Client: The target is an archaeal HTH hxlR-type domain-containing protein.

Target sequence: MVSERNNKKNYQCPVEATLDVIGGKWKPLILWQLRGEKLRFSGLRQNMQGISPKMLTKQLRELEADGLVFREVYPEIPPRVEYSLTEFGKTVIPVLEALCEWGNGYLGRECILGKNEGAKTSERLSQ

Starting minibinder: SSPLYEEAMEIFDKAQKGELTLEEIKEYMKELREAHKEAMEMKNSRERNETLIAIVGAMIGLYRLAKELQ

Predicted starting complex, target first:
């Protein structure tokens, strides 16, 4: 097994790099939920059935380390913590949309990624 | 393939080789942000999606290289 310095993968294509950063069961869902708003940890968990708090923390730290998610701490008592997309993280959203479009074509239906809870989101009005 | 796609792939390849300074990385990242905005206006959805993926992949490569150099 090669060290991280020699283990720095040369990706053969951009898809490989993208999947390395946003792939997996949970990261696309986290990014999708943050596409139009800031959320607290509990808000993210509420829409992610089956994820443990420890796992969600790990996923958020990885996304933060990769520069996609921004963690803000407000000096309240107790401290309020919110998560949002960085400007870099926002560039990934159209890629997730493309995946949904392909998947819907394959399944013959609409993309359901985060759609159930998005009814309160004013995405059409924010432009 | 689009000119934006070709530019993104050139930057992607440079990032994989790691032969960039932090200043060059910053300039390429700025260029890719503009390319991303331009790609979002493309009419052909398949060509647009291909181009966006190349741009994001290049951005990831540059971001990781910059972290390594810092």
């Amino acid at each position: 097994m090669v060290s991280e310095r020699n283990n720095k993968k040369n990706y053969q294509c951009p898809v490989e790099a993208t999947l390395d950063v946003i792939g997996g069961k949970w990261k696309p869902l986290i990014l999708w939920q943050l596409r139009g708003e800031k959320l607290r940890f509990s808000g993210l968990r509420q829409n992610m059935q089956g994820i443990s708090p420890k796992m969600l923390t790990k996923q958020l730290r990885e996304l933060e380390a990769d520069g996609l998610v921004f963690r803000e701490v407000y000096p309240e008592i107790p401290p309020r913590v919110e998560y949002s997309l960085t400007e870099f993280g926002k560039t990934v959203i159209p890629v997730l949309e493309a995946l949904c479009e392909w998947g819907n074509g394959y399944l013959g239906r609409e993309c359901i990624l985060g759609k159930n809870e998005g009814a309160k989101t004013s995405e059409r009005l924010s432009q | 393939s689009s000119p934006l796609y070709e530019e993104a792939m050139e930057i992607f390849d440079k990032a994989q080789k790691g032969e960039l300074t932090l200043e060059e990385i910053k300039e390429y990242m700025k260029e890719l942000r503009e390319a991303h905005k331009e790609a979002m206006e493309m009419k052909n959805s398949r060509e647009r999606n291909e181009t966006l993926i190349a741009i994001v992949g290049a951005m990831i490569g540059l971001y990781r290289l910059a972290k390594e150099l810092q």

Consultant: Every structure and binding outcome here is an in silico prediction, judged by a model's scoring of the interface rather than measured.

Client: The first trial changes the binder from I to T at position 60 and R to K at position 64. I60 touches target A17, T18, V21 and F88; R64 hydrogen-bonds to target Y11 and forms salt bridges with D20 and D66. What happens?

Consultant: Predicted binding is improved, making this the incumbent, the design to beat. T60 touches target Y11, A17 and V21, K64 pairs with target D66, and binder V56 gains target T18. The smaller threonine may let helix 3 settle closer, though neither substitution is isolated.

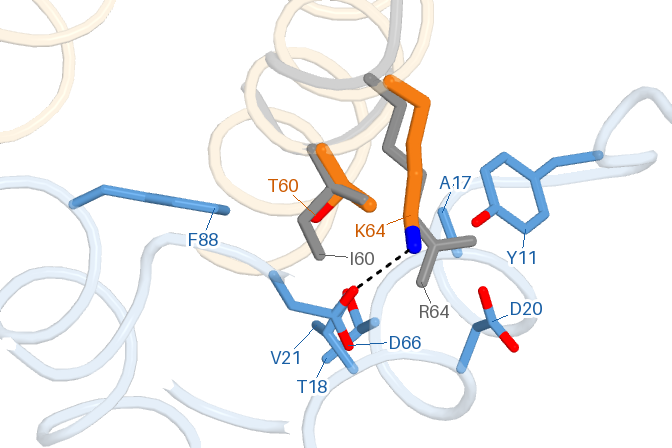
I to T at position 60 and R to K at position 64 (old gray, new orange), with target Y11, A17, V21 and D66 in blue. In every panel, a dashed line is a polar contact in that particular model; a bond that most other predictions lack is treated as absent in the text.

Client: Next come Q to D at position 16, T to I at position 60 and K to F at position 67. Q16 and K67 hydrogen-bond to the target backbone at Y11 and A65, respectively; T60 touches target Y11, A17 and V21.

Consultant: This greatly underperforms in silico, with no reliable placement on the target. The starting design accommodates I60, so I suspect the loss of those hydrogen bonds.

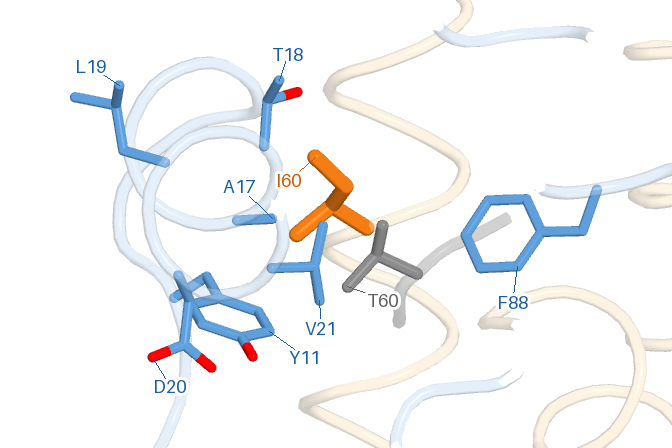
T to I at position 60, overlaid on the incumbent's pose near target Y11, A17 and V21.

Client: What about R to H at position 33, H to S at position 36 and L to F at position 52? R33 has no steady partner, H36 touches target T91 and P94 while bonding to T91's backbone, and L52 grazes target P94 and V95.

Consultant: The variant is far inferior by the score, and its position is uncertain. Serine may be too short to replace histidine, though all three substitutions could contribute.

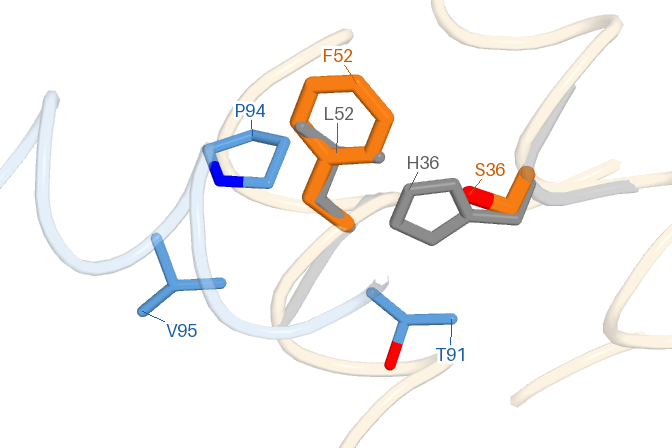
L to F at position 52 and H to S at position 36, overlaid on the incumbent's pose near target T91, P94 and V95.

Client: And A to L at position 54, where alanine just brushes target P14?

Consultant: Predicted binding is sharply reduced, and no dependable complex emerges. Leucine probably needs more room than this site offers.

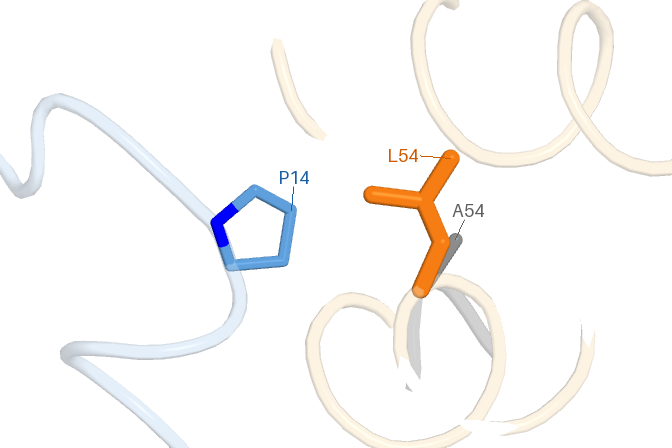
A to L at position 54, beside target P14.

Client: How about H to T at position 36 with V to Y at position 56? H36 contacts target T91 and P94; V56 rests against target T18 and T91.

Consultant: The pair is predicted to weaken binding greatly, leaving the interface unresolved. Tyrosine may crowd a valine-sized space, and threonine may miss histidine's hydrogen bond.

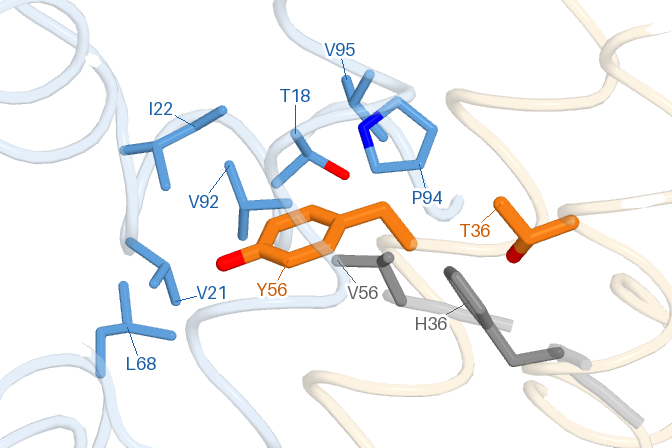
V to Y at position 56 and H to T at position 36, near target T18, V92 and P94.

Client: Now L to W at position 52 and T to Y at position 60. L52 skims target P94 and V95; T60 meets target Y11, A17 and V21.

Consultant: This underperforms badly in silico, without a trustworthy arrangement. The large rings could hold helix 3 away from the target.

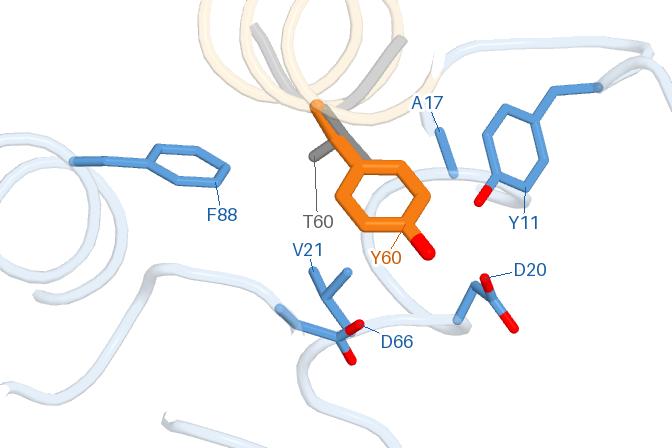
T to Y at position 60, overlaid on the incumbent's pose near target Y11, A17 and V21.

Client: What of H to Q at position 36 and G to L at position 57? H36 bonds to target T91; G57 lightly touches target P14, A17 and T18.

Consultant: Predicted binding is greatly reduced, with no clear docking. Glycine may allow a close approach that leucine blocks, although losing histidine could also matter.

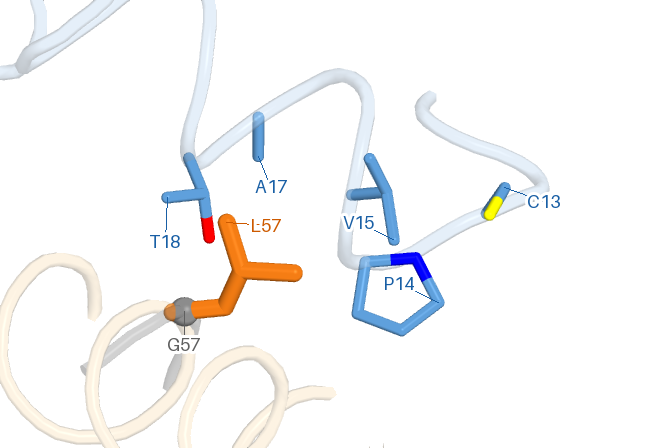
G to L at position 57, near target P14, A17 and T18.

Client: Then Y to G at position 63? Y63 lies against target D66 and G67, hydrogen-bonding to the latter's backbone.

Consultant: That alone is predicted to diminish binding severely, and the binder cannot be placed reliably. The likely cost is the lost ring and hydrogen bond, perhaps with a looser helix.

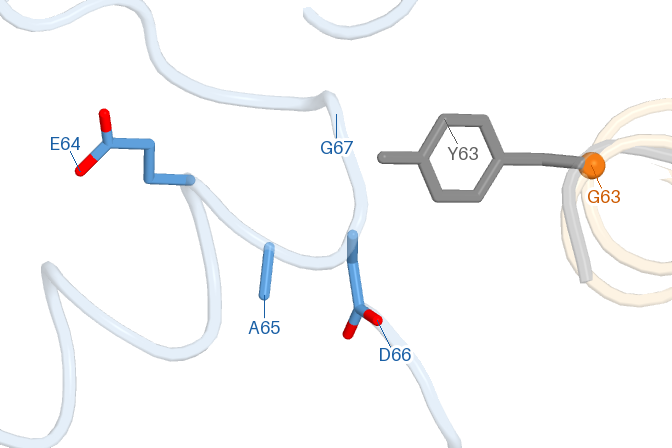
Y to G at position 63, beside target D66 and G67.

Client: And Q to N at position 16? Q16 leans on target Y11 and bonds to its backbone.

Consultant: Predicted binding is essentially unchanged, so the incumbent stays. The shorter amide keeps the hydrogen bond but loses the packing, suggesting that this packing adds little.

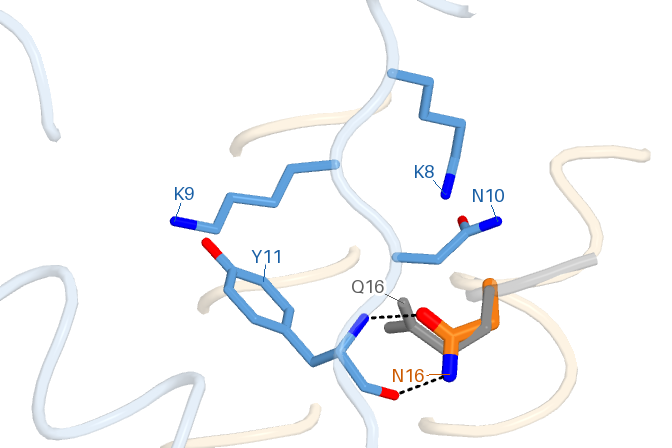
Q to N at position 16, beside target Y11.

Client: What about S to K at position 45, where serine has no steady target contact?

Consultant: It outperforms the incumbent in silico and is carried forward. K45 forms a salt bridge with target E101, while binder V56 gains target V92 and binder E68 gains target K8. The long, positive side chain probably helps by reaching an acid that serine cannot.

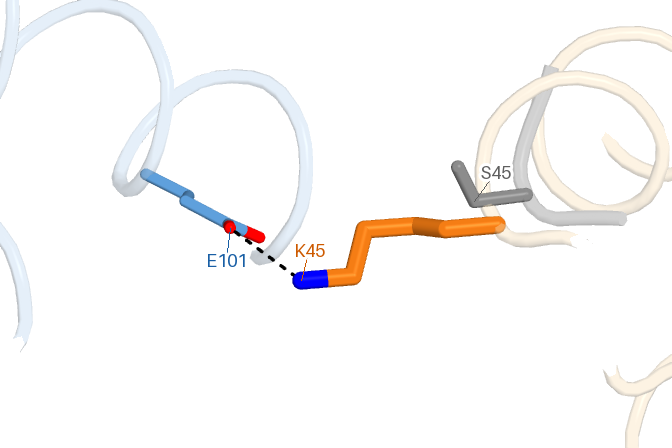
S to K at position 45, beside target E101.

Client: Next are K to V at position 64 and E to S at position 68. K64 now pairs with target D20 and D66; E68 touches target K8.

Consultant: The result is far inferior by the score, with no convincing bound structure. Valine cannot balance those acids, a plausible cause that the second substitution leaves unproven.

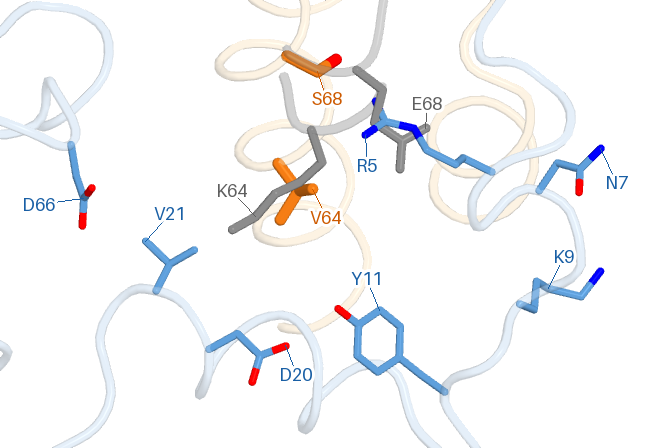
K to V at position 64 and E to S at position 68, near target D20 and D66.

Client: How about G to W at position 18 and V to K at position 56? G18, in a loop, grazes target K8; V56 contacts target T18, T91 and V92.

Consultant: Predicted binding is much reduced, and the geometry is uncertain. Burying lysine's charge could be costly, as could losing the loop's flexible glycine.

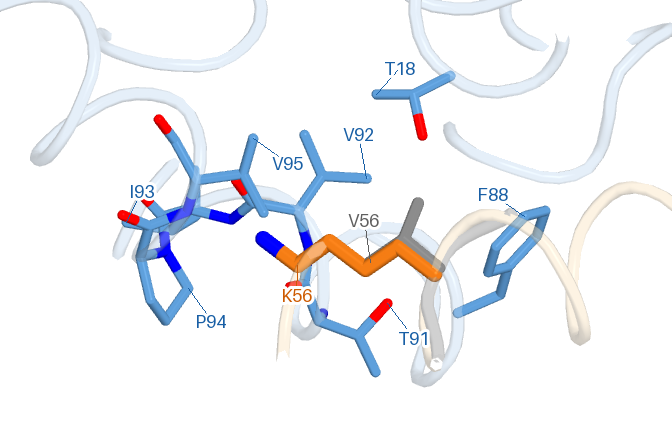
V to K at position 56, overlaid on the incumbent's pose near target T18, T91 and V92.

Client: Now M to V at position 40, V to N at position 56 and L to D at position 65. M40 touches target P94, V56 meets target T18, T91 and V92, and L65 has no steady target partner.

Consultant: Together they are predicted to weaken binding markedly, and no interface is well defined. Shorter or more polar side chains may erode hydrophobic packing, against the target or within the binder.

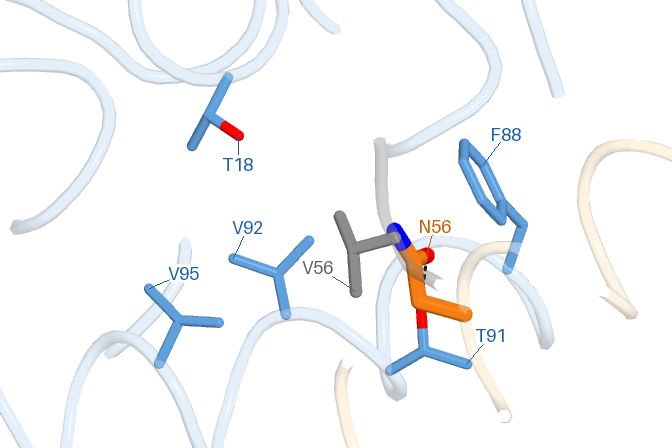
V to N at position 56, near target T18, T91 and V92.

Client: What of R to P at position 33, A to G at position 66 and E to Q at position 68? Only E68 has a steady contact, with target K8.

Consultant: This is predicted to boost binding and becomes the incumbent. Q68 touches target N6, while P33 and G66 still lack partners. Binder M29 gains target F88, and binder M59 loses target T91. Proline and glycine usually destabilize helices, and the contacts do not clearly explain the gain.

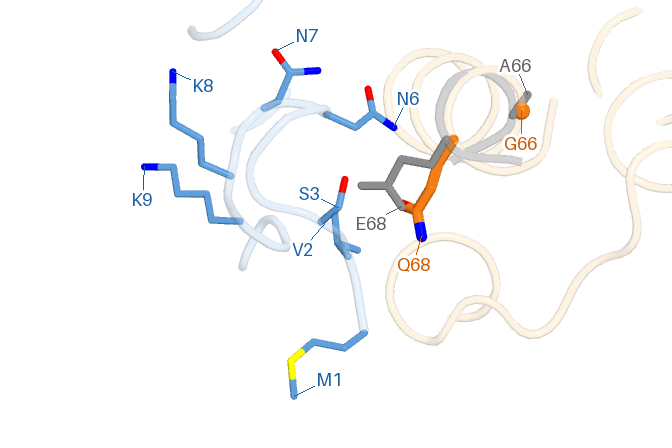
E to Q at position 68 and A to G at position 66, with target N6 and K8.

Client: And H to M at position 36 with K to Q at position 64? H36 bonds to target T91 and touches P94; K64 bridges target D20 and D66.

Consultant: It underperforms heavily in silico. M36 still touches both target residues but lacks the hydrogen bond, and Q64 trades the salt bridges for a hydrogen bond to target Y11. Binder P33, R48 and L52 gain target T91, E101 and P94, respectively, while binder M29 loses target F88. The lost polar interactions apparently outweigh these gains.

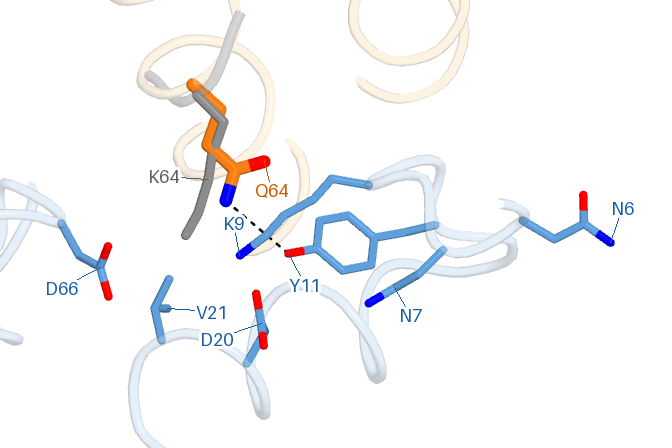
K to Q at position 64, near target Y11, D20 and D66.

Client: Then Q to V at position 16, K to Y at position 64 and K to T at position 67? Q16 and K67 bond to target Y11 and A65; K64 pairs with target D20 and D66.

Consultant: Predicted binding is steeply reduced, without a credible docked arrangement. Removing several polar anchors together probably explains it.

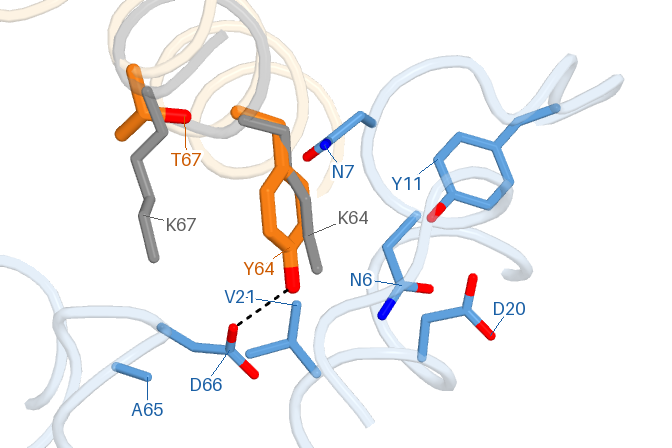
K to Y at position 64 and K to T at position 67, near target D20, A65 and D66.

Client: What about M to Y at position 9 and I to F at position 53? Both touch target P14, and I53 also meets target V15 and V95.

Consultant: By the score this is far inferior, and its placement is unresolved. Rigid aromatic rings may fit this hydrophobic patch poorly.

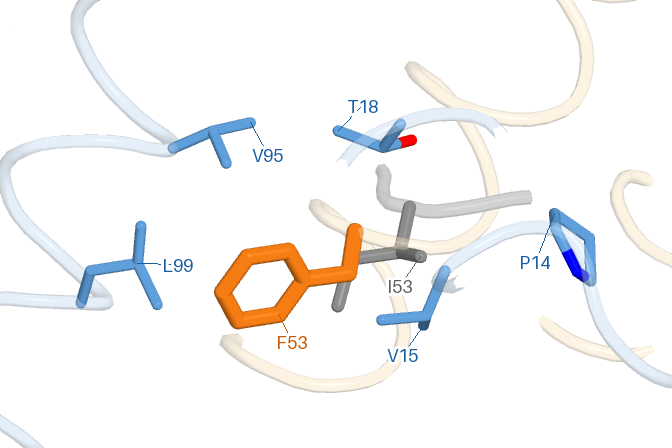
I to F at position 53, near target P14, V15 and V95.

Client: Which design is best overall?

Consultant: The incumbent from trial 14 is far superior to the start by the score, carrying the new residues P33, K45, T60, K64, G66 and Q68.

Final sequence: SSPLYEEAMEIFDKAQKGELTLEEIKEYMKELPEAHKEAMEMKNKRERNETLIAIVGAMTGLYKLGKQLQ

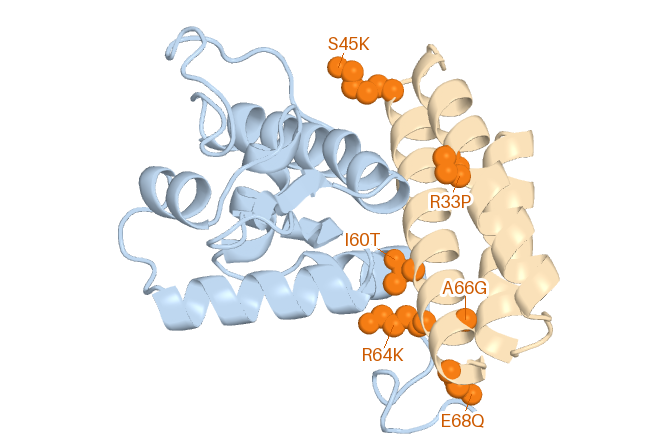
The final complex, with the target pale blue, the binder pale orange and the substituted side chains as orange spheres.

Client: What does this target want from a binder?

Consultant: The predictions favor a closely fitting helix 3: aliphatic I53 and V56 against the target surface around P14, T18 and V95, with small residues at binder positions 54, 57 and 60. Binder M9, F12, M29, M40 and M59 supply the surrounding hydrophobic packing.

They also favor positive side chains at binder position 45, facing target E101, and position 64, facing target D20 and D66. Hydrogen bonds to the target backbone come from binder H36, Y63, K67 and an amide at position 16.

They disfavor extra bulk in the center, charged or polar residues at position 56, and removal of the polar anchors. Among these warnings, only leucine at 54 and glycine at 63 are tested alone; the rest are inferred from combined substitutions.